Substitutions in a Minibinder Against an Aequorivita Adhesin Domain

A phenylalanine on a loop marks the site studied here, alongside a leucine from another loop and a short helical stretch. The target is an adhesin domain-containing protein from Aequorivita, possibly a single domain of it, and the binder is an 82-residue minibinder. Nothing is measured in the laboratory: every structure is predicted, and every effect is judged from a computed assessment of the interface.

Target sequence: MAQKTIQKEFDSEGVQKLSIADDGIFKITVQSSEETVIKVSAHISGEHFESIIIEEKIVDGTLFLKTGFAPFFTLENDKLAAHKVMAIEVELTVPKKLAVEIKSKLASVIATGTFKSLSISLENGNCILNNFFGNAQLKTIAGNITVYAQKNVSGKAISKNGTVENNLLNKGKFFVEAESINGNISLLQTE

Starting binder sequence: QTLKEKIIEELEEMIKAVEEVKEKTGNKKFKKLLKKLKKQIKKYLKKVKKADDDYDEEEFEDDFDLFVLMLAKQVFEFKENN

Modelled complex:
Amino acid sequence: MAQKTIQKEFDSEGVQKLSIADDGIFKITVQSSEETVIKVSAHISGEHFESIIIEEKIVDGTLFLKTGFAPFFTLENDKLAAHKVMAIEVELTVPKKLAVEIKSKLASVIATGTFKSLSISLENGNCILNNFFGNAQLKTIAGNITVYAQKNVSGKAISKNGTVENNLLNKGKFFVEAESINGNISLLQTE
Amino acid sequence: QTLKEKIIEELEEMIKAVEEVKEKTGNKKFKKLLKKLKKQIKKYLKKVKKADDDYDEEEFEDDFDLFVLMLAKQVFEFKENN
């Protein structure tokens, strides 16, 4: 199988927020850590896997990440989609102090651990939070939202056309807000 | 040949390709997925055929590219789980 892995690390000095807006990634996995290093691992497979790079830019304390094509790479203009499909998976390890924002029309997201501020906005992808502690704002159009939260996290959930199960009705200093148009929402306690 | 016409041809070829693989595979779960994908492609094809001829080409192509990625993602997820 034609594939590669890209690994990058960034010092979090001077960085308060990580932001990903990308419509080409299939799956994003995020783990919080006690370290000060932001770790990024992207696995890419498909016909033109060699052409995909991770682009990064730091502006006013925000690290922006996205996938893109390498500079000088060119696809033939008369081919629509067959050579543009690459299966891209991204794994992130981020310091728990960072605000994390993920926005994607395509991706599903799995986030694990403690996050000061986690904002996830998806369309068709599912959002899963495991062993969660902290604050989160989660939105989908069609994807499902499932949260397994630690103690002292309260939750609020609204789905226009899907089902809602909210077991995070405890009084807590931290909270999860989840909203979907068509997805099912489950806000549950870890264990 | 317009972008709309190219996309219609691609979608029609996708329908034929999905049907061929569906007839050849012995995997029942994979047949179910291919049936679902075929329905999605046919629905999208109807949408494209109904589009006004003054469409914005960048938006039209971006929408098609995203649709193809959504099909590919479903196959990717099937392989991960099976």

The starting binder meets the site mainly through its third helix. Each trial alters the running best, initially this design, and is compared with it.

Trial 1. Changing Glu10 to Ile and Leu69 to Tyr scores far below the running best. Glu10, on the first helix, only grazes the target's Leu80, while Leu69, on the third, rests against the target's Val85 and Leu106. The variant cannot be placed reliably. A bulky, rigid ring may fit poorly at position 69, but the substitutions are not tested separately.

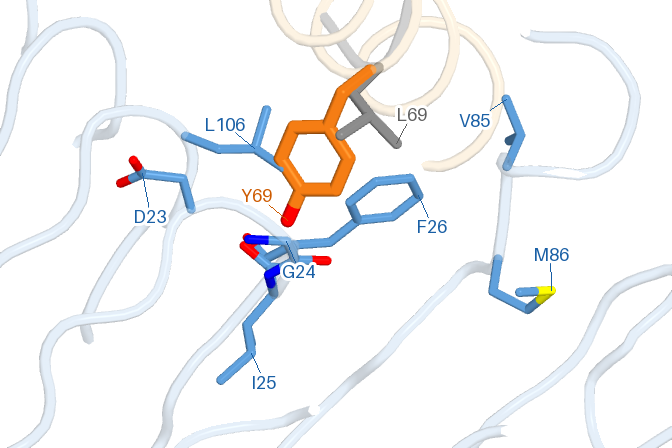
Leu69 to Tyr, laid onto the earlier pose near the target's Phe26, Val85 and Leu106, with the old side chain gray, the new one orange and target residues blue. These views use one predicted model apiece and draw its polar contacts as dashes; the text goes by what most predictions agree on, which may be fewer bonds.

Trial 2. Leu66 to Gln is strongly disfavored by the calculation. This third-helix leucine lies against the target's Lys105, and with glutamine no dependable pose emerges. Lysine has a long hydrocarbon stem beneath its charge, which a leucine probably covers better than a polar amide does.

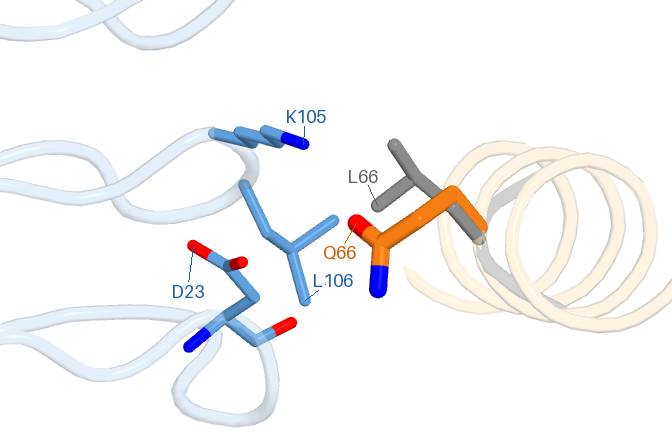
Leu66 to Gln, laid onto the earlier pose beside the target's Asp23, Lys105 and Leu106.

Trial 3. Lys6 to Glu, combined with Glu77 to Ser, ranks far worse. Lys6, on the first helix, brushes the target's Leu80, and Glu77, on the third, brushes the target's Ser108. Such marginal contacts do not explain why the variant's placement becomes uncertain.

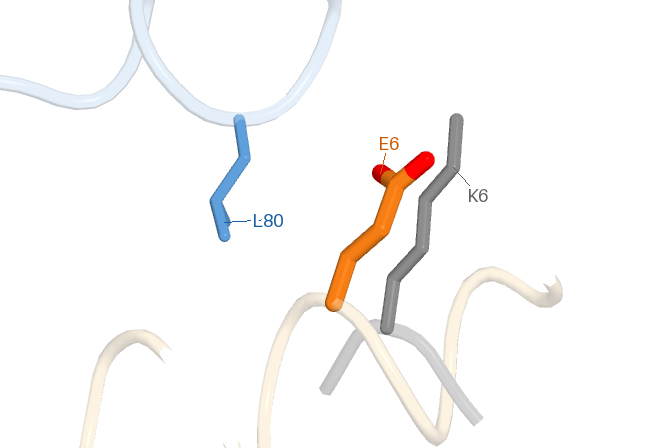
Lys6 to Glu near the target's Leu80.

Trial 4. For Lys73 to Phe with Phe76 to Val, the predicted effect is strongly negative. Both positions are on the third helix. Lys73 lies along the target's Phe26 and Leu106 and hydrogen-bonds to the target's Ser108 and Leu106 backbone, while Phe76 covers the target's Phe26, Ala87 and Glu89. The variant has no trustworthy pose. Phenylalanine cannot donate those bonds and valine has less reach than a ring, so either change could be responsible.

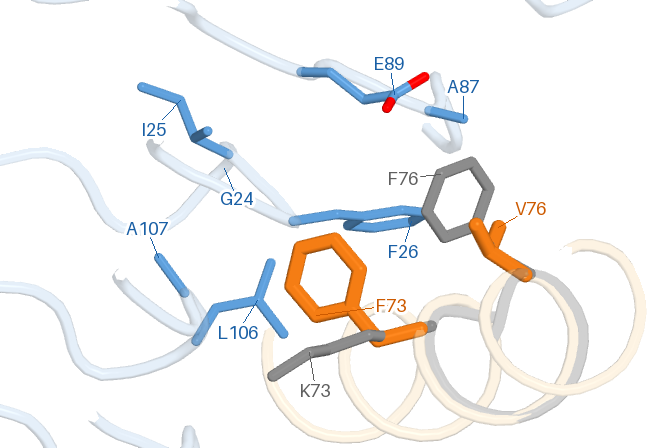
Lys73 to Phe and Phe76 to Val, laid onto the earlier pose near the target's Phe26, Glu89 and Leu106.

Trial 5. Lys6 to Glu alone ranks about level with the running best and is not kept. Glutamate skims the target's Leu80 just as lysine does. Since this charge reversal is tolerated, the loss in trial 3 points to Glu77 to Ser, alone or in combination.

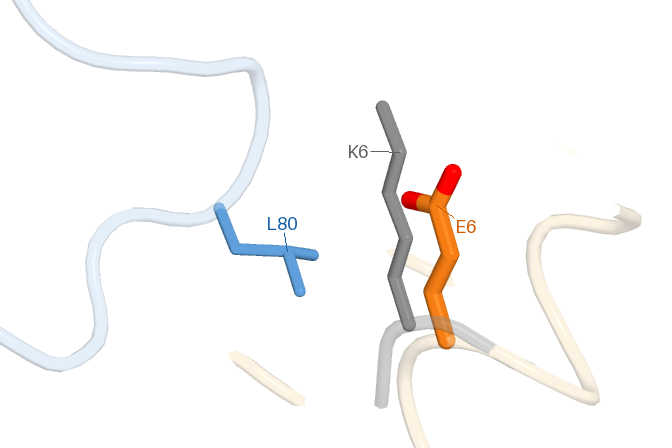
Lys6 to Glu beside the target's Leu80.

Trial 6. Phe64 to Tyr together with Val68 to Met is predicted to destabilize the complex severely. These third-helix residues face the target's helical stretch, Phe64 touching its Leu80 and Ala81, and Val68 its Ala81. No reliable arrangement is found for the variant. Both replacements are larger, so crowding is plausible, though neither can be singled out.

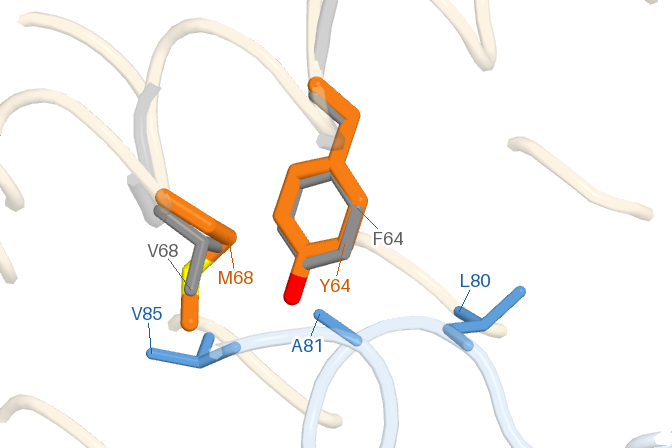
Phe64 to Tyr and Val68 to Met, laid onto the earlier pose near the target's Leu80, Ala81 and Val85.

Trial 7. Ala17 to Glu with Leu69 to Arg scores above the running best and replaces it. Position 17, on the first helix, has no persistent target contact before or after. Arg69 preserves the leucine's contacts with the target's Val85 and Leu106 and adds a hydrogen bond to the target's Asp23 backbone. The binder's Met70 also gains contact with the target's Asn124. Arginine's nonpolar stem and hydrogen-donating tip offer a likely explanation, although its contribution is not isolated.

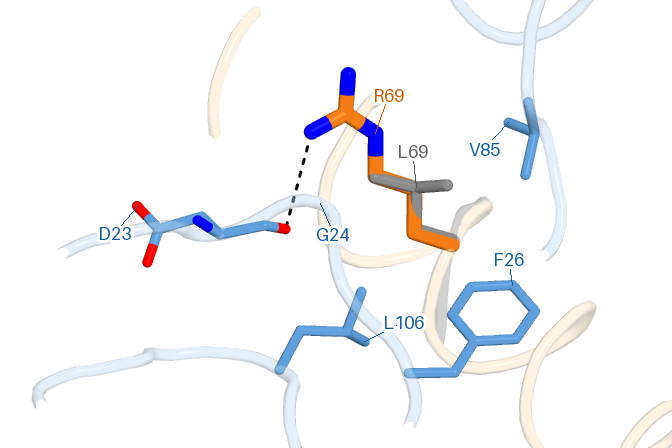
Leu69 to Arg among the target's Asp23, Phe26, Val85 and Leu106.

Trial 8. Val68 to Ala leaves the ranking essentially unchanged and is set aside. Valine now sits against the target's Ala82, and alanine keeps that contact, suggesting that a small nonpolar group suffices in this pose.

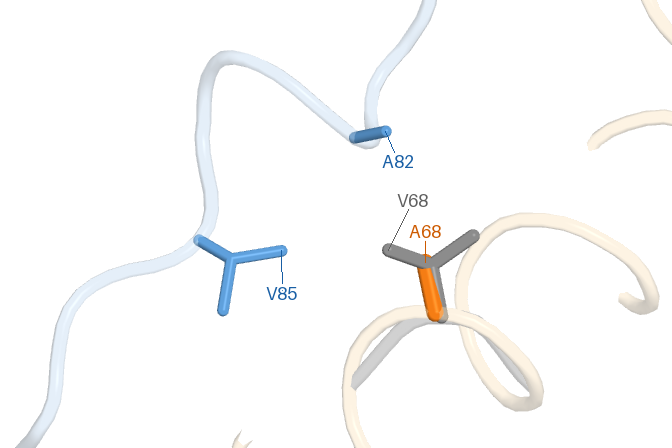
Val68 to Ala beside the target's Ala82 and Val85.

Trial 9. Phe64 to Pro with Asp65 to Asn is neither favored nor disfavored, and the running best stands. Proline largely gives up the contact with the target's Leu80, and neighboring position 65 trades the target's Ala81 for its His83. As the pose shifts, the binder's Glu17 and Glu57 form salt bridges with the target's Lys84 and Lys79, respectively, while its Glu10 nears the like-charged target Asp78. Arg69 loses its hold on the target's Asp23 and Val85. Gains and losses may roughly cancel.

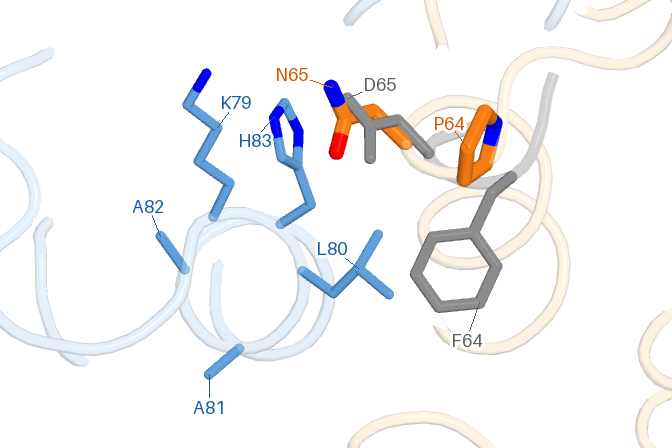
Phe64 to Pro and Asp65 to Asn along the target's Leu80, Ala81 and His83.

Trial 10. Ala72 to Asn ranks worse. Alanine, on the third helix, makes only glancing contact with the target's Phe26 and Val85, whereas asparagine hydrogen-bonds to the target's His83 backbone. The pose moves, and although the binder's Met70 reaches the target's Leu106, Arg69 parts from the target's Asp23 and Val85. The new bond apparently does not repay the rearrangement.

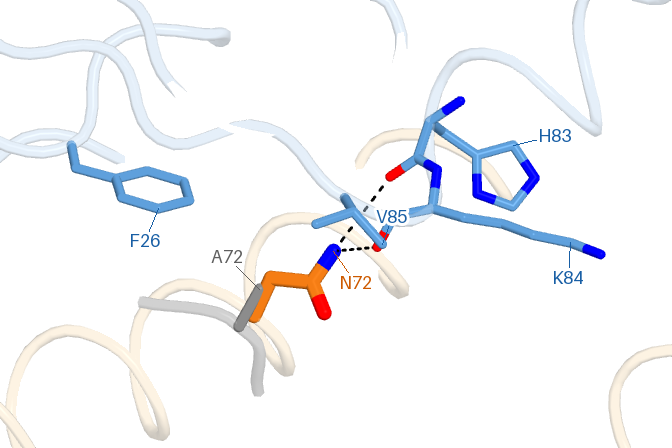
Ala72 to Asn near the target's Phe26, His83 and Val85.

Trial 11. Val68 to Ser with Lys73 to Leu is heavily disfavored, and the variant's position on the target is unresolved. Serine puts a hydroxyl where valine meets the target's Ala82. Leucine could still touch the target's Phe26 and Leu106, but its side chain forms no hydrogen bonds. Trial 8 shows that position 68 can shrink, which casts suspicion on Leu73 without clearing serine's polarity.

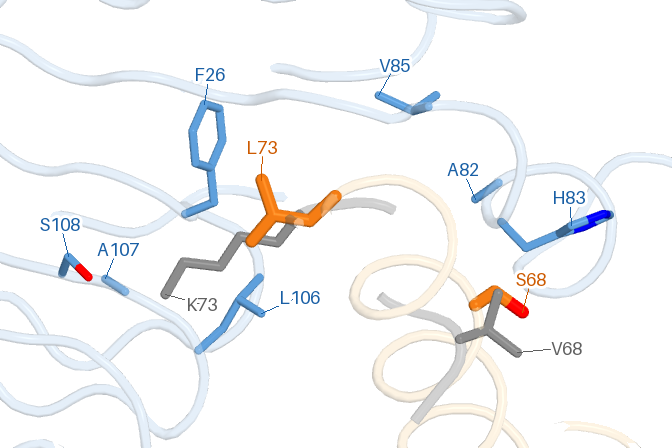
Val68 to Ser and Lys73 to Leu, laid onto the earlier pose near the target's Phe26, Ala82, Leu106 and Ser108.

Trial 12. Met70 to Arg with Phe76 to Tyr is predicted to stabilize the complex, and both are carried forward. At position 70, on the third helix, contact with the target's Asn124 gives way to a salt bridge with its Glu123 and a hydrogen bond to its Lys105 backbone. Tyrosine keeps a ring against the target's Phe26 and Glu89 and adds a hydrogen bond to that glutamate. Each supplies a partner for an acidic group, so the gain may come from either or both.

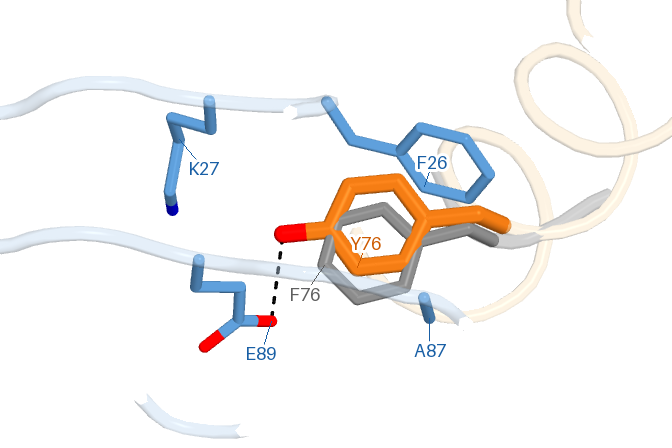
Phe76 to Tyr beside the target's Phe26, Lys27, Ala87 and Glu89.

Trial 13. Arg69 to Gln scores far below the running best. Glutamine touches the target's Phe26 and Leu106 and bonds to its Met86 backbone, but lacks arginine's contacts with the target's Asp23 and Val85. New contacts from the binder's Phe64 to the target's Ala81, and from its Asp65 to the target's Lys84, do not compensate. Arginine's reach and charge probably matter here, which supports its role in trial 7.

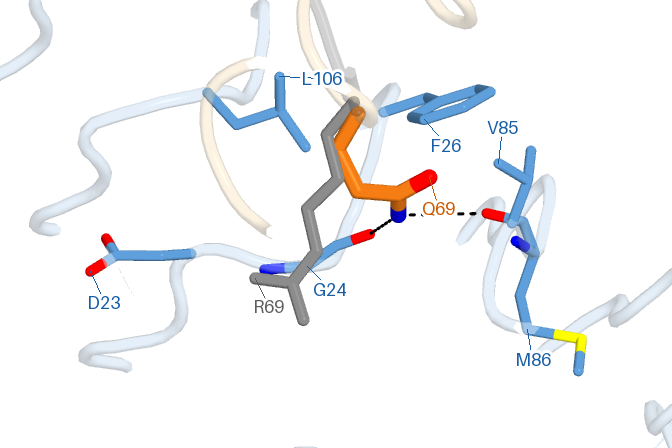
Arg69 to Gln among the target's Asp23, Phe26, Met86 and Leu106.

Trial 14. Glu80 to Gln has no appreciable predicted effect and is not retained. Near the end of the third helix, Glu80 forms a salt bridge with the target's Lys27 but also lies close to the target's Glu89. Glutamine merely grazes the latter, so an attraction and a repulsion seem to disappear together.

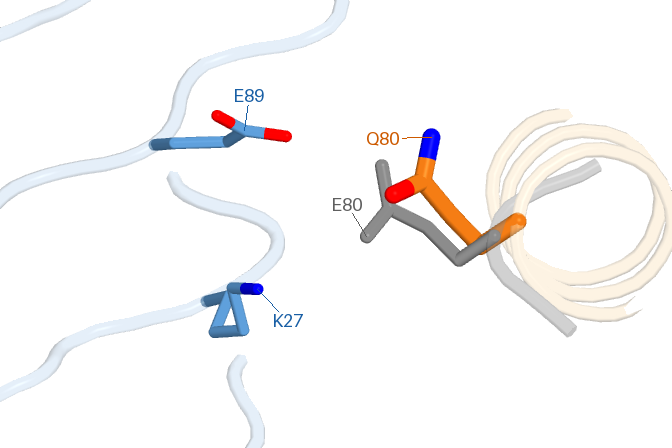
Asp-sized and larger neighbors aside, Glu80 to Gln is drawn with the target's Lys27 and Glu89.

Trial 15. Asp65 to Ile ranks better and becomes the running best. Aspartate has no lasting target contact in the preceding design, whereas isoleucine settles against the target's His83. The pose shifts, bringing the first helix's Met14 against the target's Lys84 and its Glu17 into a salt bridge with that lysine. The binder gives up Arg69's bond to the target's Asp23 and Glu80's bridge to the target's Lys27, and its Glu61 approaches the like-charged target Glu76. Better coverage of the helical stretch appears to outweigh these costs.

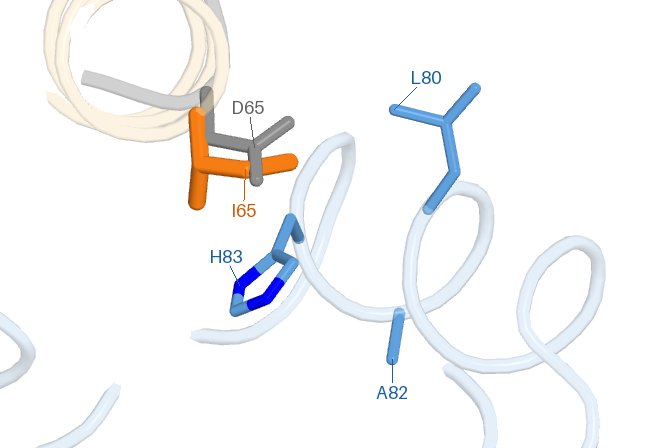
Asp65 to Ile beside the target's Leu80, Ala82 and His83.

Trial 16. The predicted effect of Glu61 to Leu with Ala72 to Asn is negative. On the third helix, Leu61 exchanges an unfavorable approach to the target's Glu76 for contact with its Leu80. Asn72 again bonds to the target's His83 backbone, replacing alanine's contact with the target's Lys84. The binder's Phe64 and Arg69 gain contacts, but its first helix loses those with the target's Leu80 and Lys84. Given trial 10, asparagine is the likelier cause.

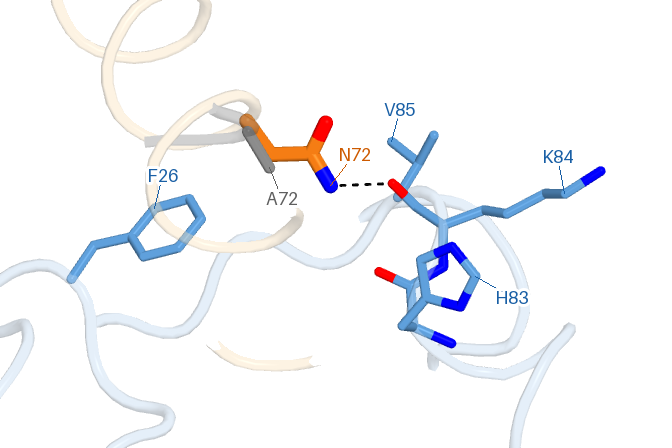
Ala72 to Asn near the target's Phe26, His83 and Lys84.

Trial 17. Lys73 to Glu ranks far worse, leaving no credible pose. Lysine donates hydrogen bonds to the target's Ser108 and Leu106 backbone, whereas a carboxylate ordinarily only accepts them. This lone substitution agrees with trials 4 and 11, since every replacement tried at position 73 removes the positively charged donor.

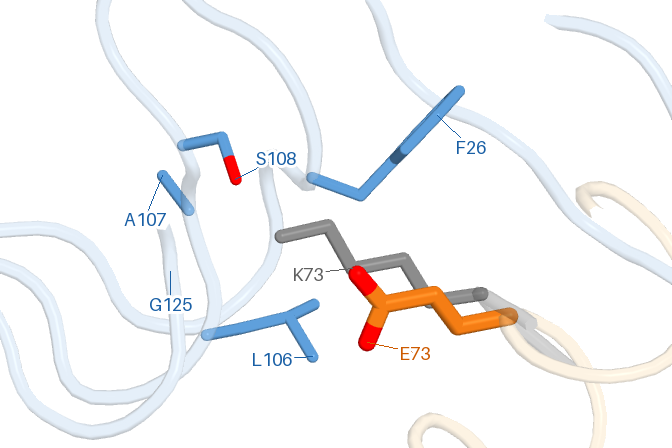
Lys73 to Glu, laid onto the earlier pose near the target's Phe26, Leu106 and Ser108.

Trial 18. Lys22 to Tyr is disfavored by the calculation. Neither side chain at this first-helix position stays in contact with the target. The binder's Met14 and Glu17 nevertheless leave the target's Lys84, even as Arg69 gains contacts with the target's Asp23 and Gly24 and Glu61 withdraws from the target's Glu76. The effect seems indirect, and the contacts do not reveal its origin.

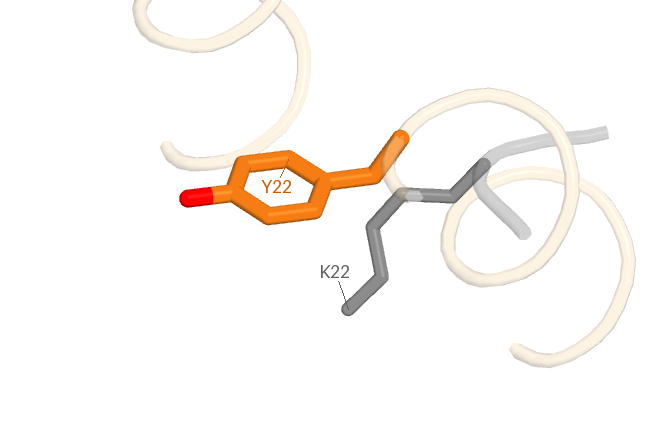
Lys22 to Tyr, with no target residue close enough to be drawn.

The best design overall comes from trial 15 and carries Ala17 to Glu, Asp65 to Ile, Leu69 to Arg, Met70 to Arg and Phe76 to Tyr. It ranks far above the start, and its interface is predicted with confidence.

Final binder sequence: QTLKEKIIEELEEMIKEVEEVKEKTGNKKFKKLLKKLKKQIKKYLKKVKKADDDYDEEEFEDDFILFVRRLAKQVYEFKENN

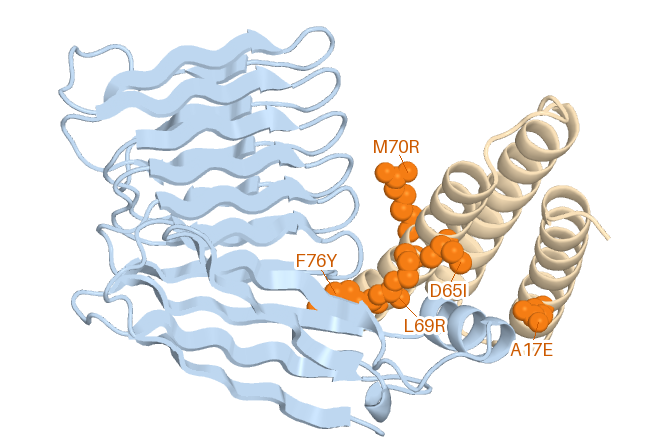
The whole final complex, with the target pale blue, the binder pale orange and side chains that differ from the start as orange spheres.

The predictions favor a third helix whose long, basic side chains lie across the target's Phe26 and Leu106 and donate hydrogen bonds to its backbone. Lysine at binder position 73 does this, as does arginine at 69, which in the final model bonds to the backbone of the target's Gly24, His83 and Met86. Arginine at 70 and tyrosine at 76, favored as a pair, complement the target's Glu123 and Glu89. Nonpolar residues suit binder position 65, against the target's His83, and position 66, against its Lys105, while 68 and 72 are best kept small and nonpolar. The first helix adds Glu10, Met14 and Glu17 around the target's Lys84.

The calculation argues against removing the donor at binder position 73, placing glutamine at 66 or 69, and introducing asparagine at 72 or tyrosine at 22. Less certainly, it discourages serine at 77 and enlarging 64 and 68 together. Binder positions 6 and 80 appear tolerant of the charge changes tried.